The target is a hemerythrin-like domain-containing protein from Caulobacteraceae.

Target sequence: MDVRILKTQHGRIIRLASALGGTAAIMKTSDDAIRAREVMRALNTALTEHLAIEDGELYPVLMRSQDHSVRDLAQHYVEDMGALSGVWAHYFEEWSQARILTDRERFAAVTKGLIGALAHRVAREEDTLYPTMEAADALAVVPKRDGRPTS

Starting minibinder: MYSRENLEKAVKLFAKILGKEDEANDEYIENNVKVFGAQDDEYLILYLKAWSLSKEQVEEIMKTLRQ

A model of the two together, with the target as the first chain:
């Protein structure tokens, strides 16, 4: 599994999150709320696509590891992502355009918190989860492909 | 509804768990009090888990909110 695709998706996710955070921080007009919802929809699509790849390709490899620590790590990351997905789904459903305009201060606060959680998750994936996946790929080659002796 | 005092205590605990005590100035605390106070318990528990807090750490924060 090539984690570069996942890191590219992270770049788009972070750019969308930054745009959302910026719009939420200066929310004043109905146009700002429309823009916030547009970014939220784009971010929802990007997150859904990203998670589908991790669930379909990354986690199955880690869960088949012979290393108990790797399987435990993967399980922990899956559980944390389930919580983030739940928070995002609730956020996406609650903050309609009309709701954003009537409760701008709460929207800004909740948005800042959620973007922080998302950035925290992205950093953990790149610093820990993806290197673990790359190491697991190297080990998975040994049983079937002795001709690839790279580390 | 949780008291302002308990919300502040819970936010300070949250910052400590994340290793962010040095960043927990008045603005950080005010913002996070708003986030914690804006949520029902089910959503807040998920929110804390989204920050990678352990089950025990989430329970500690909820106990702090409830006294």
């Amino acid at each position: 599994m090539d984690v570069r695709i996942l890191k590219t998706q992270h770049g788009r996710i972070i750019r969308l999150a930054s745009a959302l955070g910026g719009t939420a921080a200066i929310m004043k007009t109905s146009d700002d709320a429309i823009r916030a919802r547009e970014v939220m929809r784009a971010l929802n699509t990007a997150l859904t696509e990203h998670l589908a790849i991790e669930d379909g390709e990354l986690y199955p490899v880690l869960m088949r590891s012979q290393d108990h620590s790797v399987r435990d790590l993967a399980q922990h990351y899956v559980e944390d992502m389930g919580a983030l997905s739940g928070v995002w789904a609730h956020y996406f459903e609650e903050w309609s355009q009309a709701r954003i305009l009537t409760d701008r201060e709460r929207f800004a606060a909740v948005t800042k918190g959620l973007i922080g959680a998302l950035a925290h998750r992205v950093a953990r994936e790149e610093d820990t989860l993806y290197p673990t996946m790359e190491a697991a790929d190297a080990l998975a080659v040994v049983p079937k492909r002795d001709g690839r002796p790279t580390s | 509804m949780y008291s302002r005092e308990n919300l502040e205590k819970a936010v300070k605990l949250f910052a400590k768990i994340l290793g962010k005590e040095d960043e927990a100035n008045d603005e950080y605390i005010e913002n996070n009090v708003k986030v914690f106070g804006a949520q029902d318990d089910e959503y807040l528990i998920l929110y804390l888990k989204a920050w990678s807090l352990s089950k025990e750490q989430v329970e500690e924060i909820m106990k702090t909110l409830r006294q």

All structures and outcomes here come from computation, and none reflects a measured affinity.

The first mutant has asparagine in place of the binder's Ser52, and predicted binding is weaker. From its loop just past helix 3, the serine hydrogen-bonds to the target's Asp80 and Arg124. Asparagine keeps the arginine bond but only rests against the aspartate. New contacts appear elsewhere, between binder Asn31 and target Lys112 and between binder Val35 and target Gly113, yet they apparently fail to compensate. The starting design remains the current lead.

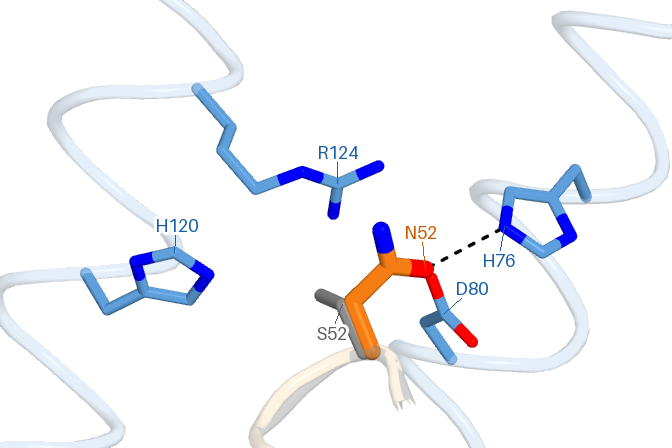
Asparagine in place of Ser52, with the old side chain gray, the new one orange, and target residues His76, Asp80, His120 and Arg124 blue. The close-ups each come from a single predicted structure, whose polar contacts are dashed; the text counts only contacts that most of the models share.

With methionine in place of Tyr43 and valine in place of Trp51, both on binder helix 3, computed binding drops sharply. The tyrosine lies against target Val87 and His90, while the tryptophan covers Gly116, Ala117 and His120. The mutant cannot be placed reliably on the target. Losing so much aromatic surface is a plausible cause, though this pair cannot apportion the blame.

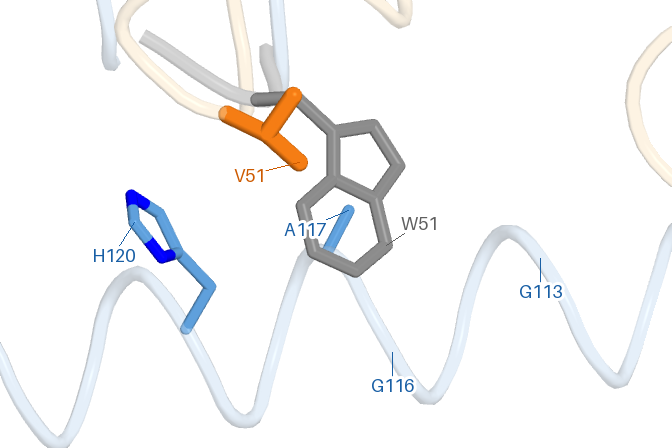
Valine in place of Trp51, with target Gly113, Gly116, Ala117 and His120.

Isoleucine in place of Gln39, together with histidine in place of Ser52, weakens the modelled interaction. Gln39, in the binder loop before helix 3, grazes target Val110, whereas isoleucine finds no lasting partner. The histidine keeps the hydrogen bonds to target Asp80 and Arg124, adds another to His76 and leans on Tyr77. Those richer contacts do not explain the decline, and either replacement could be responsible.

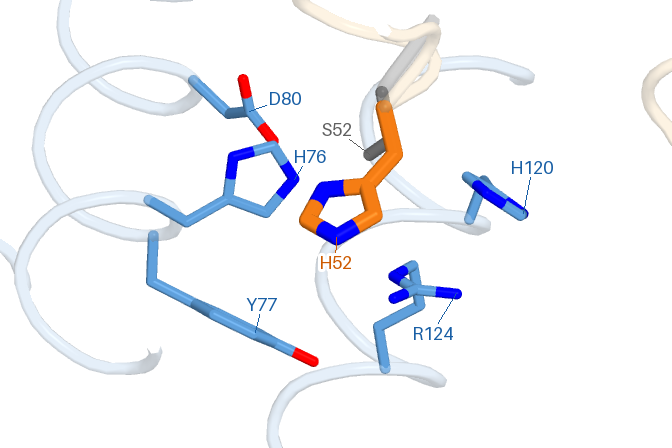
Histidine in place of Ser52, with target His76, Tyr77, Asp80, His120 and Arg124.

Tryptophan in place of Val35 makes predicted binding much weaker. This valine on binder helix 2 sits against target Ala109. Tryptophan retains that contact and reaches Val110, but the binder's neighbouring Lys34 loses its hold on Ala109. The bulky ring may be wedging apart surfaces that fit closely around a valine.

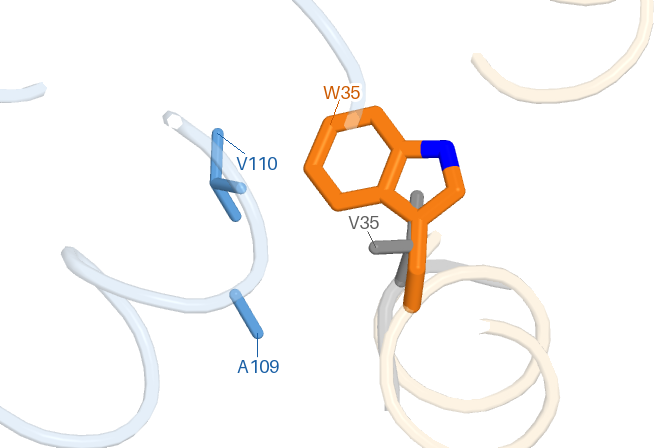
Tryptophan in place of Val35, beside target Ala109 and Val110.

Next come leucine in place of Tyr47 and glutamine in place of Ala50, and the modelled interaction gets far weaker. Both sites are on binder helix 3. Tyr47 contacts target Val87 and Gly113 and hydrogen-bonds to the glycine's backbone, while Ala50 meets target Leu84. No dependable binding arrangement emerges for the mutant. Leucine cannot supply the tyrosine's hydroxyl, and glutamine may crowd a space suited to a methyl group, but their effects cannot be separated here.

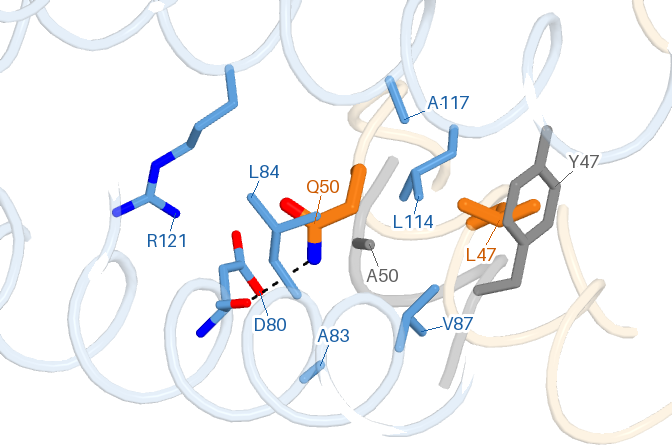
Leucine in place of Tyr47 and glutamine in place of Ala50, with target residues including Ala83, Leu84, Val87 and Ala117.

Isoleucine in place of Trp51, on its own, sends computed binding steeply down. The binder's tryptophan spreads across target Gly116, Ala117 and His120, with a backbone hydrogen bond to the histidine. With isoleucine, the binder's position becomes uncertain. Glycine and alanine leave a shallow patch on a helix, which a broad, flat ring probably covers better than a short, branched chain.

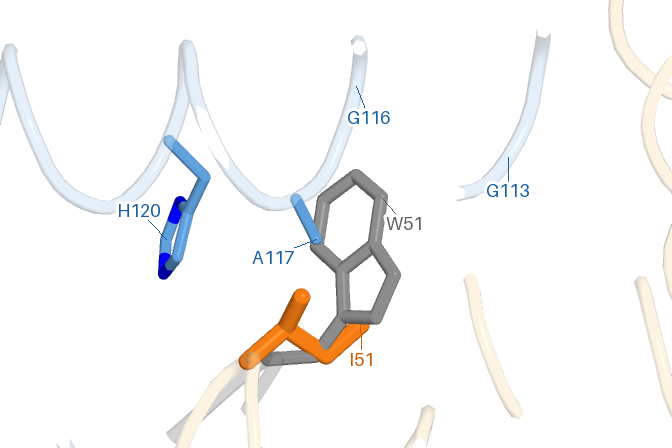
Isoleucine in place of Trp51, with target Gly113, Gly116, Ala117 and His120.

With proline in place of Asp40, predicted binding is much stronger. The aspartate, in the binder loop leading into helix 3, has no persistent contact, and proline only brushes target His90. Farther away, binder Ser52 gains a hydrogen bond to target His120. So little direct contact suggests an indirect benefit: proline restricts the backbone and may help set the helices in a suitable orientation, although removing a charge could also matter. This mutant becomes the current lead.

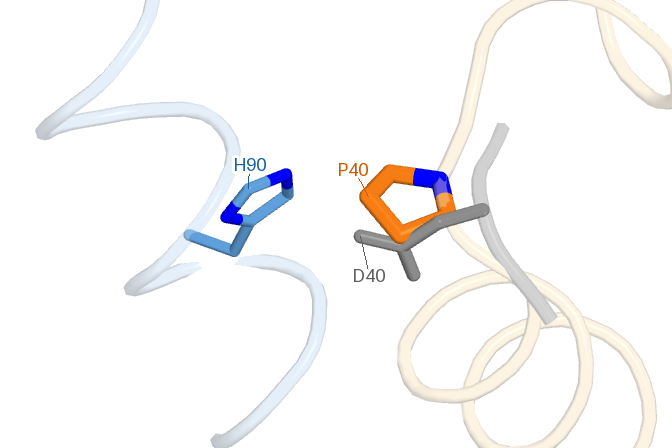
Proline in place of Asp40, near target His90.

On that background, histidine in place of Trp51 greatly weakens the modelled interaction. Where the binder's tryptophan lies over target Gly116, Ala117 and His120, the mutant offers no trustworthy structure to compare. Histidine is aromatic but smaller and more polar, so the site appears to need the size and hydrophobic face of the indole as well as its flatness.

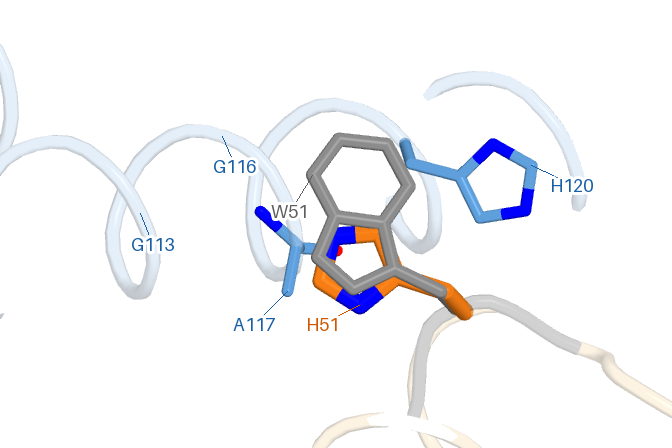
Histidine in place of Trp51, overlaid on the earlier design's pose, with target Gly113, Gly116, Ala117 and His120.

Isoleucine in place of Tyr43 raises computed binding. In the current lead, this helix 3 tyrosine rests against target His90, and isoleucine does the same, so the contacts alone do not explain the gain. A compact hydrophobic side chain may simply fit more comfortably. Ile43 is carried forward with Pro40.

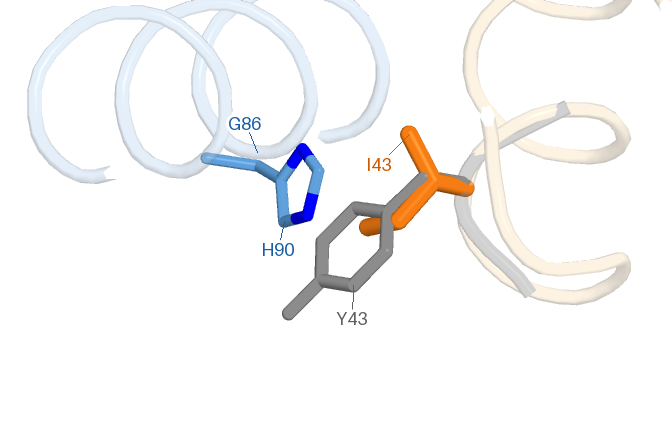
Isoleucine in place of Tyr43, with target Gly86 and His90.

Glutamine in place of Ala38 leaves predicted binding essentially unchanged. The alanine on binder helix 2 already touches target Arg106, and the glutamine mutant adds side-chain and backbone hydrogen bonds to it. Such bonds may only repay the cost of shedding water and ordering flexible side chains. The current lead keeps its alanine.

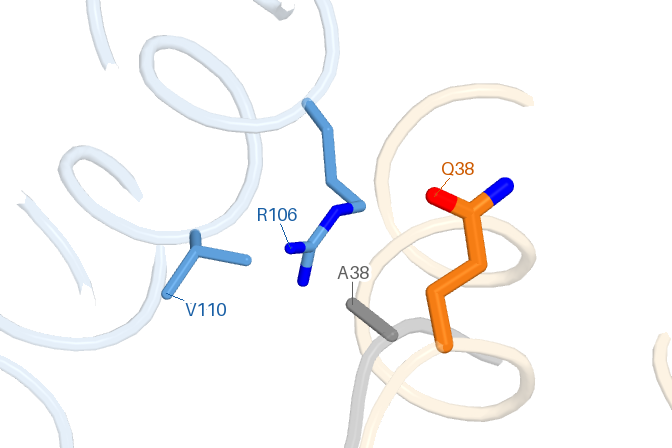
Glutamine in place of Ala38, with target Arg106 and Val110.

A mutant carrying valine in place of Asn31 and asparagine in place of Ala50 shows a large fall in computed binding. Asn31, on binder helix 2, skims target Ala109 and Lys112, and binder Ala50 nestles against target Leu84. The mutant has no convincing docked position. Both mutants with a larger, polar residue at position 50 fare badly, which hints at a tight hydrophobic site, but neither tests that replacement alone.

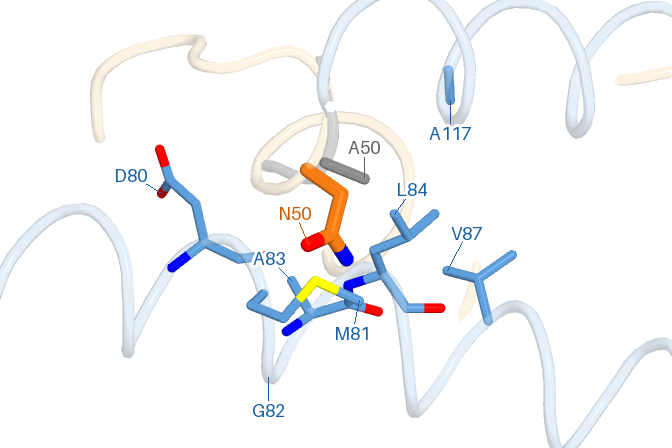
Asparagine in place of Ala50, overlaid on the earlier design's pose, with target residues including Asp80, Ala83, Leu84 and Val87.

With glutamine in place of Asn31, the modelled interaction stays about as strong as before. The longer binder side chain turns glancing contacts with target Ala109 and Lys112 into proper packing and hydrogen-bonds to the Ala109 backbone. That closer fit brings no clear benefit here, and the current lead stands.

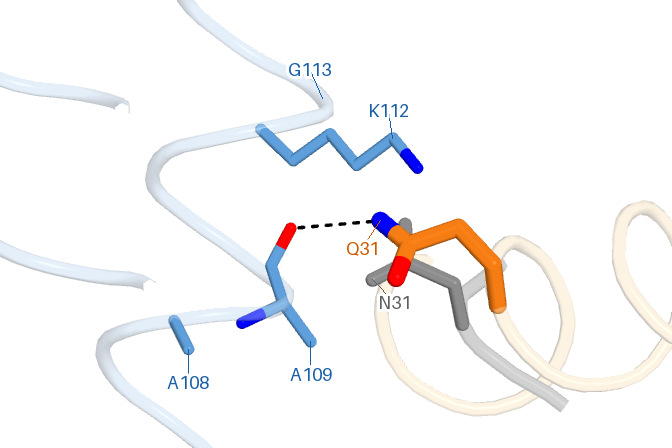
Glutamine in place of Asn31, with target Ala108, Ala109, Lys112 and Gly113.

Phenylalanine in place of Glu27 and aspartate in place of Ile43 together make predicted binding far weaker. Glu27, on binder helix 2, only just reaches target Lys112, while binder Ile43 lies against target His90. The mutant's placement is too uncertain to read contacts from. Burying a carboxylate at position 43 could be costly, as could losing an acidic group near the lysine.

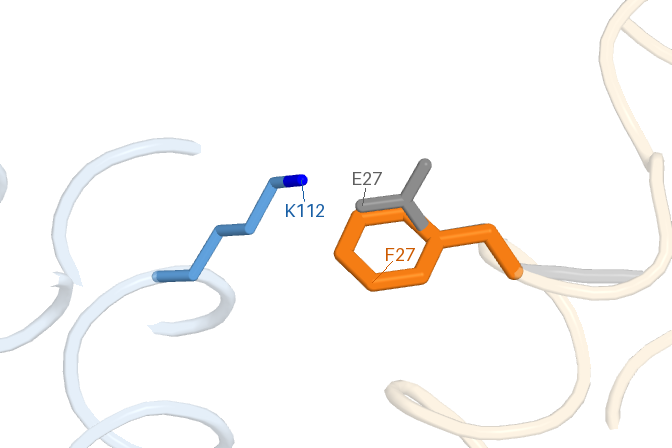
Phenylalanine in place of Glu27, overlaid on the earlier design's pose, near target Lys112.

Glutamate in place of Leu46 lowers computed binding. From binder helix 3, leucine touches target Ala83 and Gly86, and glutamate retains only Ala83. The loss could reflect either reduced packing or a charge facing a surface with nothing to balance it.

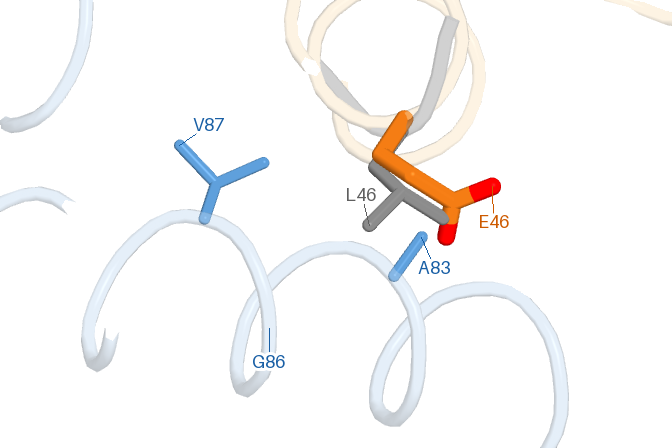
Glutamate in place of Leu46, with target Ala83, Gly86 and Val87.

Glutamine in place of Asn31 returns, now with tyrosine in place of Gln39, and the modelled interaction gets stronger. Binder Gln31 again lies along target Ala109 and Lys112 and bonds to the Ala109 backbone. In the binder's loop, Tyr39 settles against target His90 and Val110, which Gln39 merely grazes. Since Gln31 alone makes little difference, the tyrosine probably supplies the gain by spanning those residues with its ring, though the replacements may cooperate. Both join the current lead.

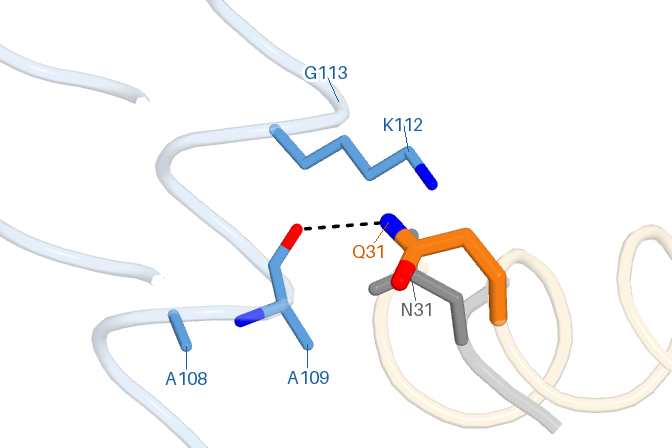
Glutamine in place of Asn31 in the paired mutant, with target Ala108, Ala109, Lys112 and Gly113.

With methionine in place of Val35, predicted binding is weaker. Methionine extends beyond the valine's partner, target Ala109, to Val110 and Gly113, but the binder's distant Ser52 stops packing against target Arg124. As with tryptophan here, a larger residue gains contacts locally while contact is lost elsewhere, perhaps because it shifts how the binder sits.

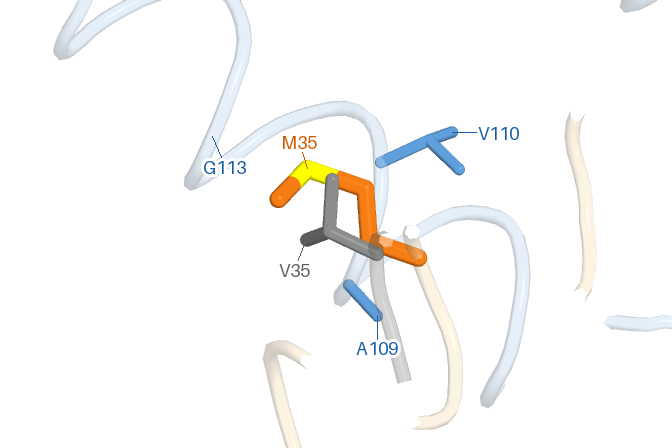
Methionine in place of Val35, with target Ala109, Val110 and Gly113.

Alanine in place of Leu46 leaves computed binding about level, and the current lead keeps leucine. Like glutamate, alanine holds on to target Ala83 and gives up Gly86. That contact therefore seems dispensable, which points to charge as the likelier problem with glutamate.

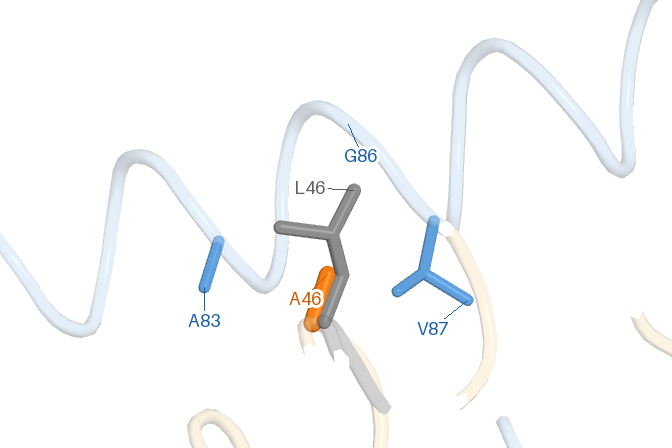
Alanine in place of Leu46, with target Ala83, Gly86 and Val87.

Valine in place of Lys49 makes no appreciable difference to predicted binding. Either residue touches target Ala83 from binder helix 3, suggesting that a little hydrocarbon suffices and the positive charge adds little. The replacement is not carried forward.

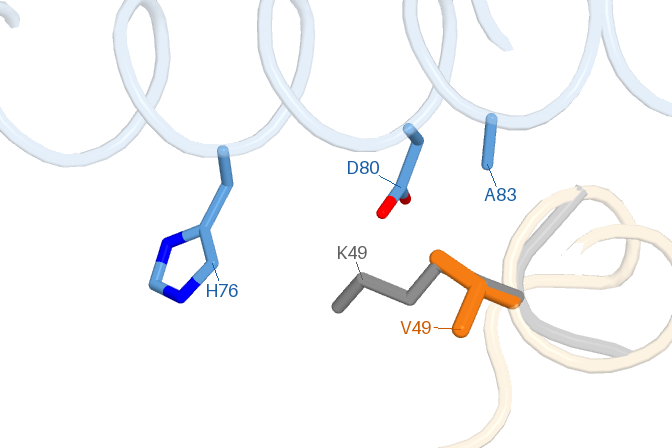
Valine in place of Lys49, with target His76, Asp80 and Ala83.

The best design overall differs from the start by Gln31, Tyr39, Pro40 and Ile43. Its predicted binding is much stronger than the starting design's, and its interface is modelled with confidence.

Final minibinder: MYSRENLEKAVKLFAKILGKEDEANDEYIEQNVKVFGAYPDEILILYLKAWSLSKEQVEEIMKTLRQ

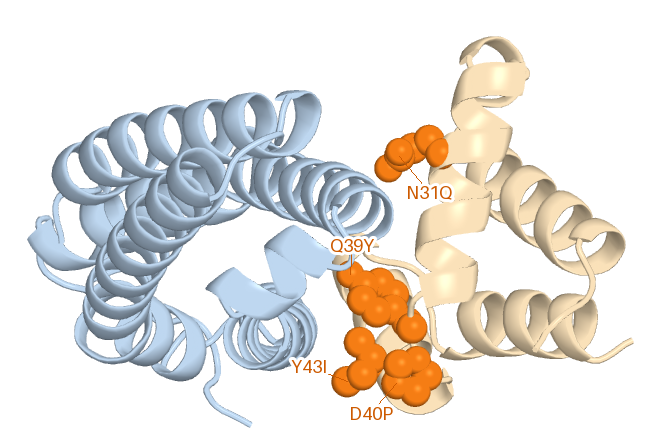
The whole final complex, with the target pale blue, the binder pale orange and the side chains that differ from the start as orange spheres.

Against this target, the predictions favor a binder that fits closely over a helical surface rich in glycine and alanine. On binder helix 3, the clearest preference is for tryptophan at position 51, covering target Gly116, Ala117 and His120. Binder Tyr47, bonded to the target's Gly113 backbone, and the small Ala50, against target Leu84, also look worth keeping, although the evidence comes only from paired replacements. Near target His90, the predictions favor isoleucine at binder position 43, proline at 40, and a tyrosine at 39 that also reaches target Val110. Valine suits binder position 35 opposite target Ala109, and serine suits position 52, where it hydrogen-bonds to target His120 and Arg124.

Binder positions 31, 38 and 49 allow some variation, and position 46 accepts leucine or alanine. The predictions argue against smaller side chains at 51, extra bulk at 35 and a negative charge at 46, and more tentatively against larger polar residues at 50 or 52 and aspartate at 43. Added contacts and hydrogen bonds do not by themselves promise stronger computed binding, particularly when the fit suffers elsewhere.